The binder covered a broad surface of an isochorismatase family protein from an unclassified Arthrobacter, made up of β-strands and the loops and helices around them. Much of this surface was hydrophobic, with scattered charges and backbone groups available for hydrogen bonding.

Target sequence: MRGEHRGPADALAGHRPSHRFRPPRFDHAFFPLHPNNPGSAFKDIITGTPDLLVRKNVNSSFHGTPDLHAWLQENDIRELVVCGITTNHCCETTARVGGNLGYRVYFPLDATHTFDRTDPDGQNIPAAVLSRISGVNLHEEFATVVTTSDLLERSTQIPAR

Starting binder, a 66-residue minibinder: MRRRRFEFRVRRDPDNPNAFYIDVYDLDDDGDEYPIRVFYGDDNPVIFDDDDDNLVVILAFPRRRR

Structure prediction before any mutation:
Amino acid sequence: MRGEHRGPADALAGHRPSHRFRPPRFDHAFFPLHPNNPGSAFKDIITGTPDLLVRKNVNSSFHGTPDLHAWLQENDIRELVVCGITTNHCCETTARVGGNLGYRVYFPLDATHTFDRTDPDGQNIPAAVLSRISGVNLHEEFATVVTTSDLLERSTQIPAR
Amino acid sequence: MRRRRFEFRVRRDPDNPNAFYIDVYDLDDDGDEYPIRVFYGDDNPVIFDDDDDNLVVILAFPRRRR
Repeated sequence: MRGEHRGPADALAGHRPSHRFRPPRFDHAFFPLHPNNPGSAFKDIITGTPDLLVRKNVNSSFHGTPDLHAWLQENDIRELVVCGITTNHCCETTARVGGNLGYRVYFPLDATHTFDRTDPDGQNIPAAVLSRISGVNLHEEFATVVTTSDLLERSTQIPAR
Repeated sequence: MRRRRFEFRVRRDPDNPNAFYIDVYDLDDDGDEYPIRVFYGDDNPVIFDDDDDNLVVILAFPRRRR
């Protein structure tokens, strides 16, 4: 666990009353009601890596709690990488909103995942098609579509802090 | 369509200390795994978005912070 090298896990556990690190549905939300999954262990892993935990009930991470936009501005952050699941819903929506808010958003398609979906006529649309189209919709309009290899090269090429 | 249930496990990339994987298990499809590789440095804030049907990970690139 990479984030565990910094006592953030312990600090995040200490911040639960302050509402900044309270995961809204962590009690098995990611482990959908798995009764034997130690939710606290997963929370420790998650809180060990994140500097902010956002709760939302819509697709945009910017429309959750705490206020992600305000937090990013407070920390003078203008560049974001959006990863996760699903490519064409929460990831794409968050990238679109981030782009509209003026962030430079990088969208590594290979660090996202989605699933087949049925269109309104009942036809199956493969996940790969949905993923590709999400990239098309985002690229150079809301985000810069890249690969994880591109991001790795960017990380190694960025000057020391 | 239907809500999917996932389990997420974070693990370090053994070949790159600035990266981690999120292993995603689809609990509704026999636990199929979808590894997502994410980059992280000590100076790159990591934001998680916690919801029932998704996980969004946002990496922030701050401008020269101390």

None of these binders was made or tested, and all structures and binding effects are computed predictions.

At the start, the binder's fourth strand paired with the target backbone from Asp51 to Val54, and its fifth strand ran along target Glu79 to Ile85. Each variant was built on the running best and compared with it. The modelled pose shifted every time, so contacts also changed away from the mutations.

The first variant combined Phe8 to Lys, Pro45 to Leu and Phe48 to Ile, and was a better predicted binder. Phe8 had only grazed the target, whereas Lys8 lay against target Leu33 and Ile85. Leu45 traded proline's contacts with target Asp51 and Trp71 for Ile46 and Pro50, and formed backbone hydrogen bonds to Asp51 and Leu52. Ile48 left target Pro50 for Val54, Lys56 and Ser61, suggesting that the strand had slid. No single mutation can take the credit, and all three were carried forward.

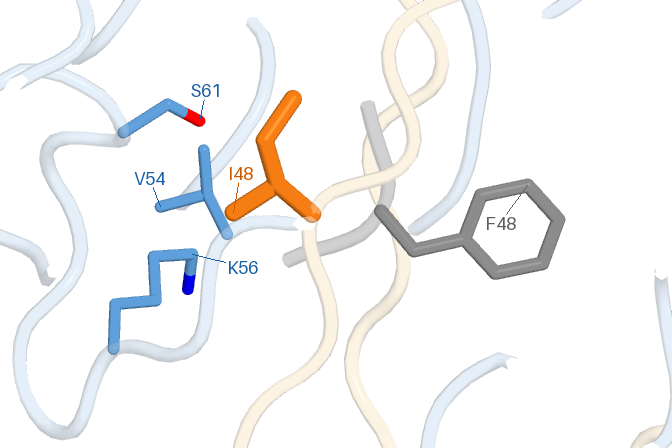
Phe48 to Ile near target Val54, Lys56 and Ser61, with the old binder laid onto the new pose; close-ups show the old side chain in gray, the new in orange and target residues in blue. Only one of the repeated predictions is pictured each time, with dashes for its possible hydrogen bonds; only those that persist from model to model count as bonds in the text.

Leu59 to Val, in the fifth strand, also gave a better predicted binder and was kept. The backbone hydrogen bond to target Val81 survived, although side-chain packing against it was lost. Valine's preference for β-strands may have helped, but the contacts do not explain the gain.

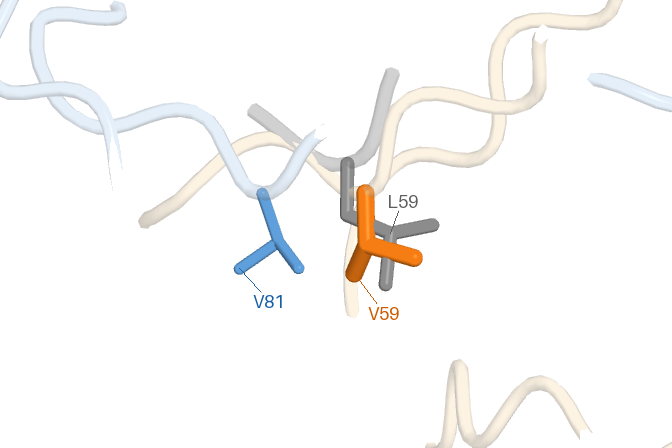
Leu59 to Val beside target Val81.

With Leu45 to Arg, the design was a better predicted binder and became the running best. Leucine had been making backbone hydrogen bonds to target Asp51 and Leu52; arginine instead rested against Asp51, Trp71 and Ile77. A long aliphatic stem with a positive tip plausibly suits a patch where hydrophobic groups adjoin an acid, though no salt bridge was seen.

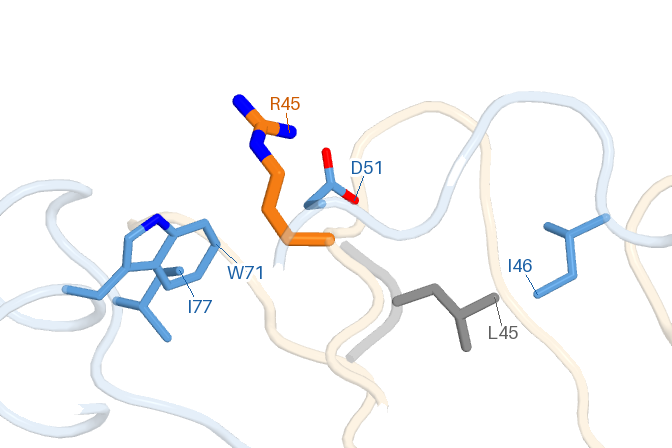
Leu45 to Arg among target Ile46, Asp51, Trp71 and Ile77.

Together, Lys8 to Tyr, Arg12 to Pro and Phe61 to Arg made a much poorer predicted binder. Tyr8 lost the packing on target Leu33 and Ile85. Pro12 could not replace arginine's hydrogen bonds to the backbone of target Asp44 and Ile45. Arg61 gained a salt bridge with target Glu79 but gave up packing on Val81. The new charge pair evidently did not offset the combined losses.

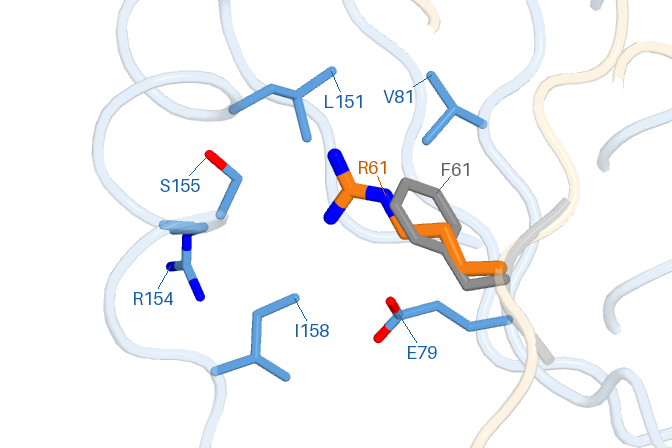
Phe61 to Arg, with target residues including Glu79 and Val81.

Leu55 to Tyr alone produced a far poorer predicted binder. Both residues hydrogen-bonded through the backbone to target Ile85, but only leucine packed against target Phe42. Tyrosine's rigid ring and polar hydroxyl probably fitted this hydrophobic spot badly.

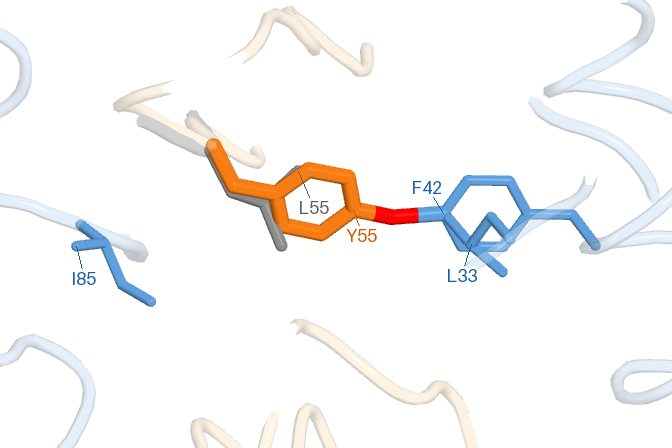
Leu55 to Tyr near target Leu33, Phe42 and Ile85.

Asn44 to Ser left predicted binding about the same, and the running best stood. Either loop residue merely brushed target Asp51. Elsewhere, binder Arg5 lost target Phe115 and binder Lys8 lost Leu33 and Ile85, a warning that these particular contacts could vanish without an evident net cost.

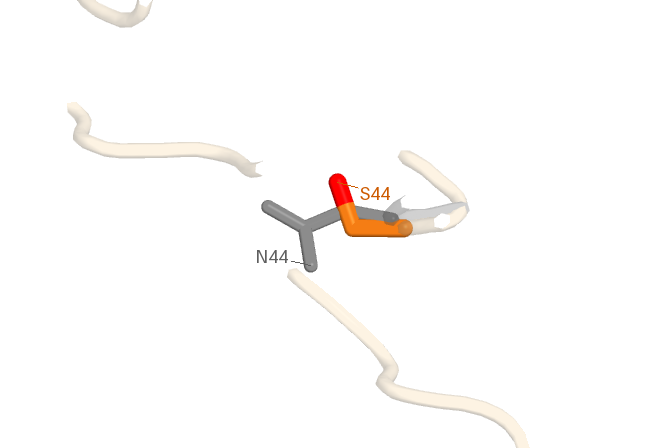
Asn44 to Ser, with no target residue close enough to be drawn.

Reverting Ile48 to Phe gave a poorer predicted binder. In the running best, Ile48 had settled against target Phe42, Pro50 and Leu53, with backbone bonds to Leu52 and Val54. Phenylalanine kept those bonds and the Pro50 contact, but exchanged Phe42 and Leu53 for Leu33. The compact, branched side chain seemed to fit this cluster better than a ring.

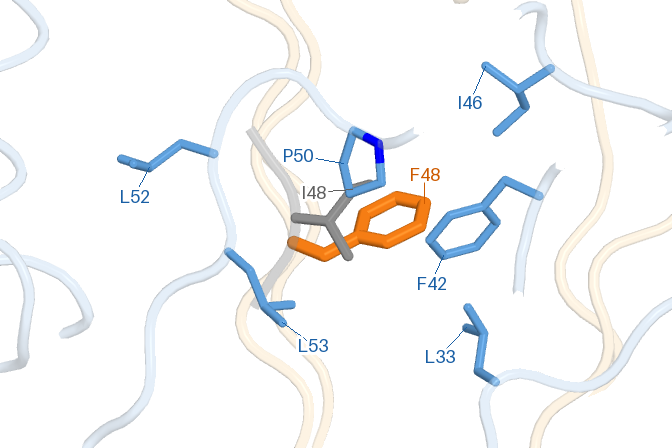
Ile48 to Phe amid target Leu33, Phe42, Pro50 and Leu53.

A variant carrying Arg45 to Leu, Ile48 to Phe and Phe61 to Arg was a much poorer predicted binder. Leu45 held target Asp51 and Trp71 but not Ile77, and Phe48 again missed Phe42 and Leu53. Arg61 lost target Val81, this time without forming a salt bridge. The drop exceeded that for Ile48 to Phe alone, suggesting a further cost from one or both companions.

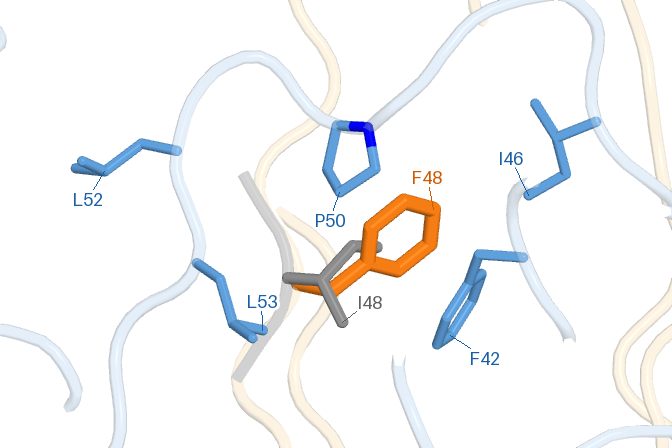
Ile48 to Phe near target Phe42, Ile46, Pro50 and Leu53.

Arg12 to Lys, Asp49 to Glu and Ile58 to Leu jointly yielded a far poorer predicted binder. Lys12 made no lasting contact, where arginine had bonded to the target backbone. Asp49 had formed a salt bridge with target Lys56 and a hydrogen bond to Ser61; Glu49 made only backbone bonds, to Val54 and Lys56. Leu58 moved from target Leu80 to Leu68 and Val82. Chemically conservative swaps had thus altered the contacts at every mutated site.

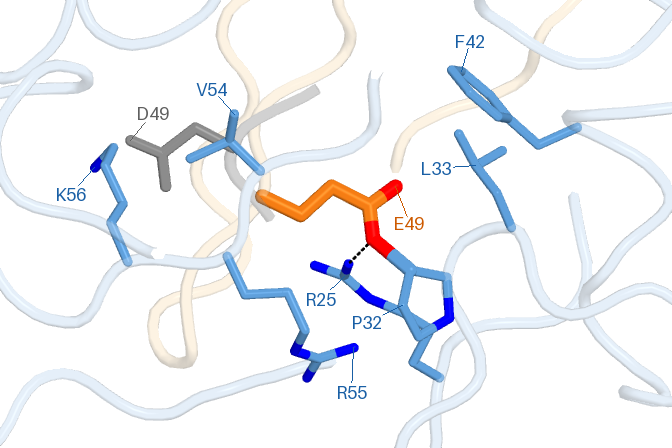
Asp49 to Glu, with target residues including Val54, Arg55 and Lys56.

The combination of Lys8 to Phe, Ile48 to Phe and Asp50 to Ile was a poorer predicted binder. Phe8 left target Leu33 and Ile85 and barely reached Phe30. Ile50 lost aspartate's contact with target Leu33 and its hydrogen bond to the Gly39 backbone, and joined Phe48 against target Phe31. Since Ile48 to Phe was unfavorable alone, the other mutations' effects remained unclear.

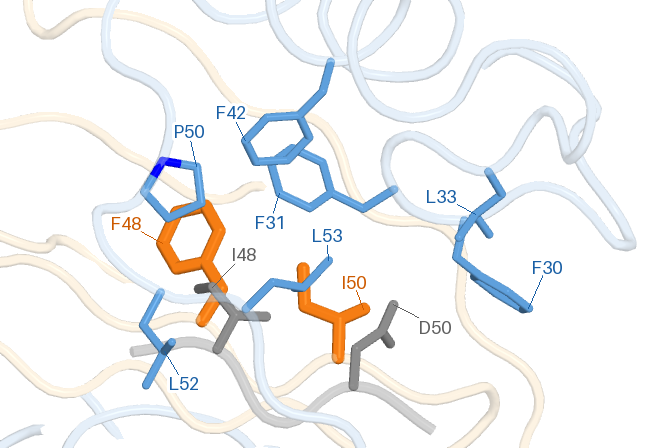
Ile48 to Phe and Asp50 to Ile near target Phe31, Leu33, Phe42 and Pro50.

After Arg5 to Trp, the design was neither a better nor a poorer predicted binder, and the mutation was not kept. Arginine had packed on target Phe115 and hydrogen-bonded to the Asp116 backbone, while tryptophan only skimmed Phe115 and Arg117. Those contacts from the binder's loop apparently contributed little.

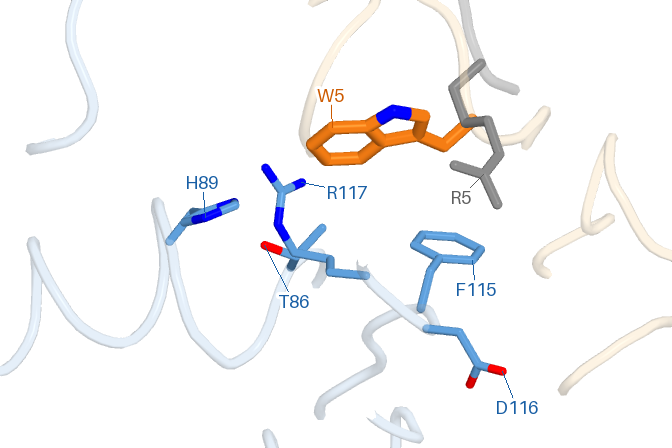
Arg5 to Trp near target Phe115, Asp116 and Arg117.

A much poorer predicted binder came from Ile47 to Ser. Isoleucine had nestled among target Leu52, Leu68 and Trp71, whereas serine made only glancing contacts. A small polar residue presumably left this hydrophobic pocket underfilled.

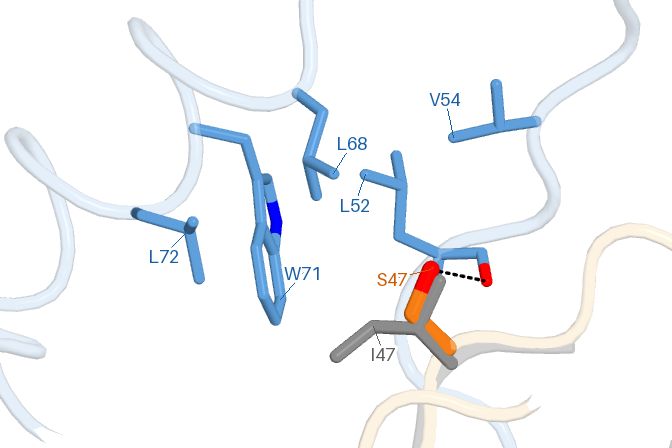
Ile47 to Ser among target Leu52, Val54, Leu68 and Trp71.

Arg64 to Phe, near the binder's C-terminus, made it a far poorer predicted binder. Arginine had no persistent partner, and phenylalanine added packing against target Arg78. The local contacts do not account for so large a drop.

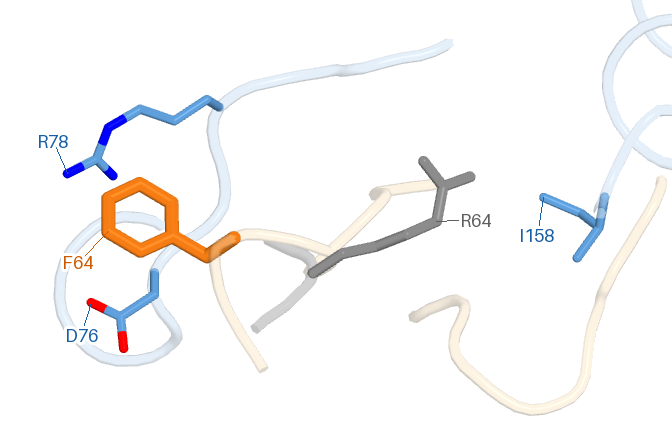
Arg64 to Phe near target Asp76, Arg78 and Ile158.

On its own, Asp49 to Glu resulted in a much poorer predicted binder. Glutamate packed on target Leu53 and made backbone bonds to Val54 and Lys56, but lost the Lys56 salt bridge and the Ser61 hydrogen bond. The charge was unchanged, so aspartate's shorter reach probably mattered.

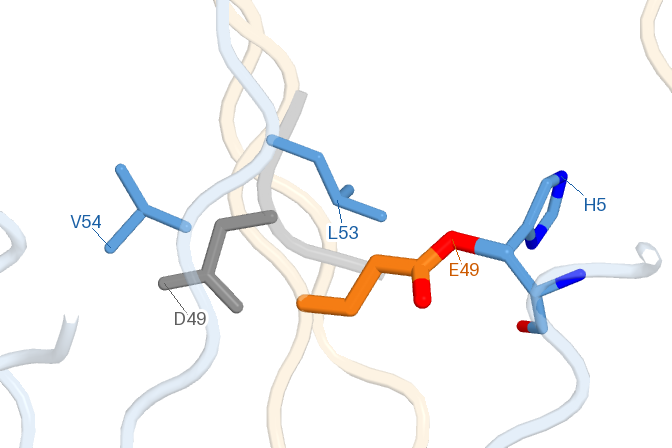
Asp49 to Glu near target Leu53 and Val54, with the old binder laid onto the new pose.

Asp30 to Asn, Arg45 to Pro and Ile48 to Phe added up to a poorer predicted binder. Position 30 had no stable target contact before or after. Pro45 retained target Asp51 but lost Trp71 and Ile77, and Phe48 lay on Phe31 and Pro50, away from Phe42 and Leu53. The mutation at 48 could by itself explain a decline of this size.

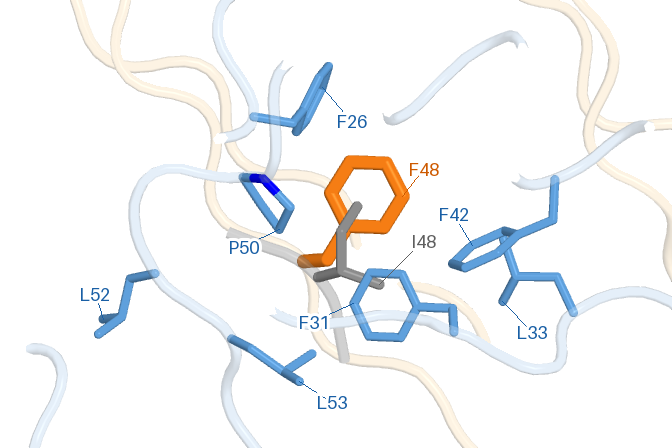
Ile48 to Phe near target Phe31, Phe42, Pro50 and Leu53.

Shrinking Ile48 to Ala left a far poorer predicted binder. The backbone bonds and the contact with target Pro50 remained, but a methyl group did not reach Phe42 or Leu53. Phenylalanine had missed the same residues at less cost, so both hydrophobic bulk and shape appeared to count.

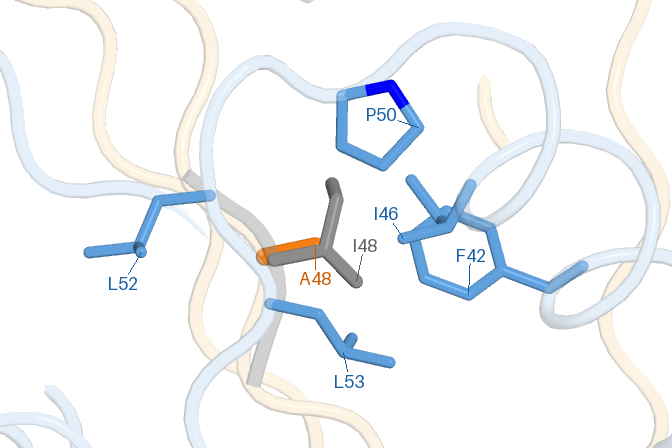
Ile48 to Ala facing target Phe42, Pro50 and Leu53.

The variant with Arg9 to Leu, in the first strand, was a poorer predicted binder. Both side chains lay against target Phe30, so the contacts offer no clear reason. Arginine's positive charge can interact favorably with an aromatic ring, which is one possible explanation.

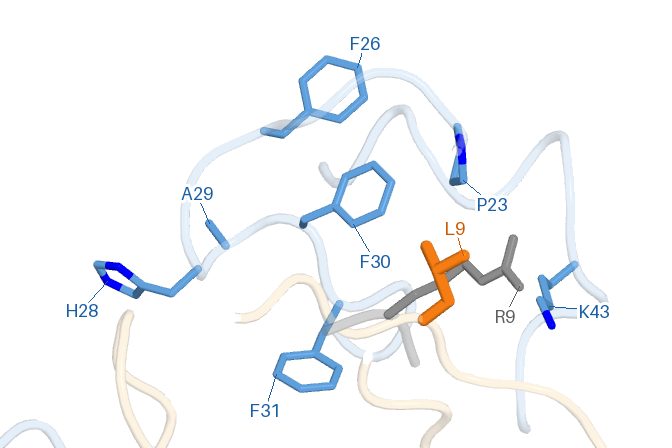
Arg9 to Leu, with target residues including Phe26, Phe30 and Phe31.

Asp49 to Leu gave a much poorer predicted binder. Like glutamate, leucine shifted to target Leu53 and bonded to the Val54 and Lys56 backbone, giving up aspartate's polar interactions with Lys56 and Ser61. Neither a longer acid nor a similarly sized hydrophobe replaced them, which points to a need for both charge and geometry.

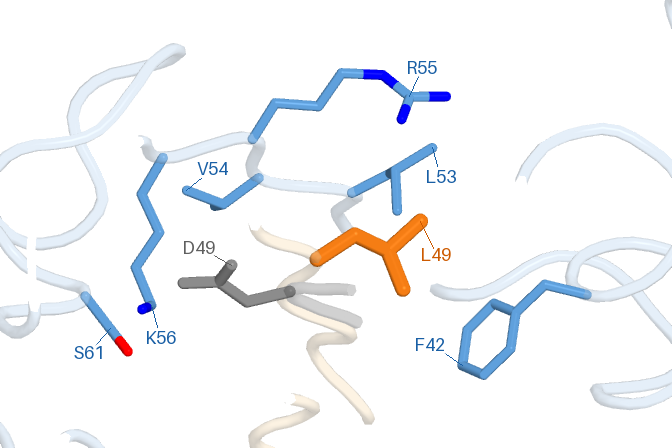
Asp49 to Leu near target Leu53, Val54, Lys56 and Ser61.

The overall best design was the one reached with Leu45 to Arg. It differed from the start by Phe8 to Lys, Pro45 to Arg, Phe48 to Ile and Leu59 to Val, and was a far better predicted binder, with a confidently modelled interface.

Final binder: MRRRRFEKRVRRDPDNPNAFYIDVYDLDDDGDEYPIRVFYGDDNRVIIDDDDDNLVVIVAFPRRRR

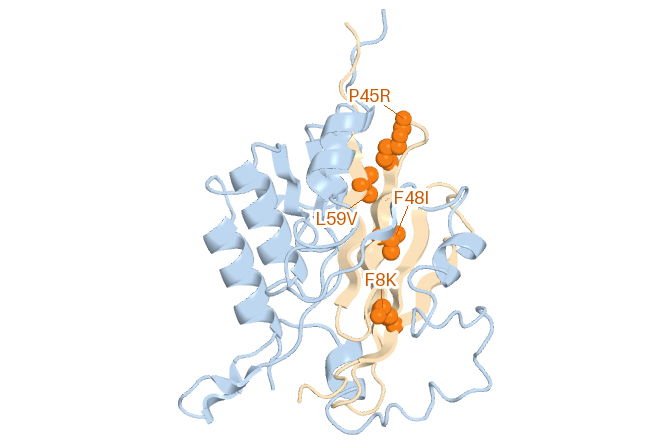
The whole final complex, with the target in pale blue, the binder in pale orange and side chains that differ from the start as orange spheres.

For this target, the predictions favor a binder whose fourth and fifth strands pair with the target backbone at Asp51 to Val54 and Glu79 to Ile85, with closely fitted side chains. They favor isoleucine at binder position 47 for the pocket of target Leu52, Leu68 and Trp71, and at 48 for Phe42, Pro50 and Leu53. Position 49 did best as aspartate, engaging target Lys56 and Ser61, and 55 as leucine against Phe42. Arginine at 45 and valine at 59 were each preferred to leucine. Lys8, Arg12 and Phe61 in the binder seem worth keeping, though they were changed only in combinations, while positions 5 and 44 each tolerated a substitution.

The predictions argue against small residues at 47 and 48, aromatic rings at 48 and 55, glutamate or leucine at 49, and the hydrophobic replacements tried for binder Arg9 and Arg64.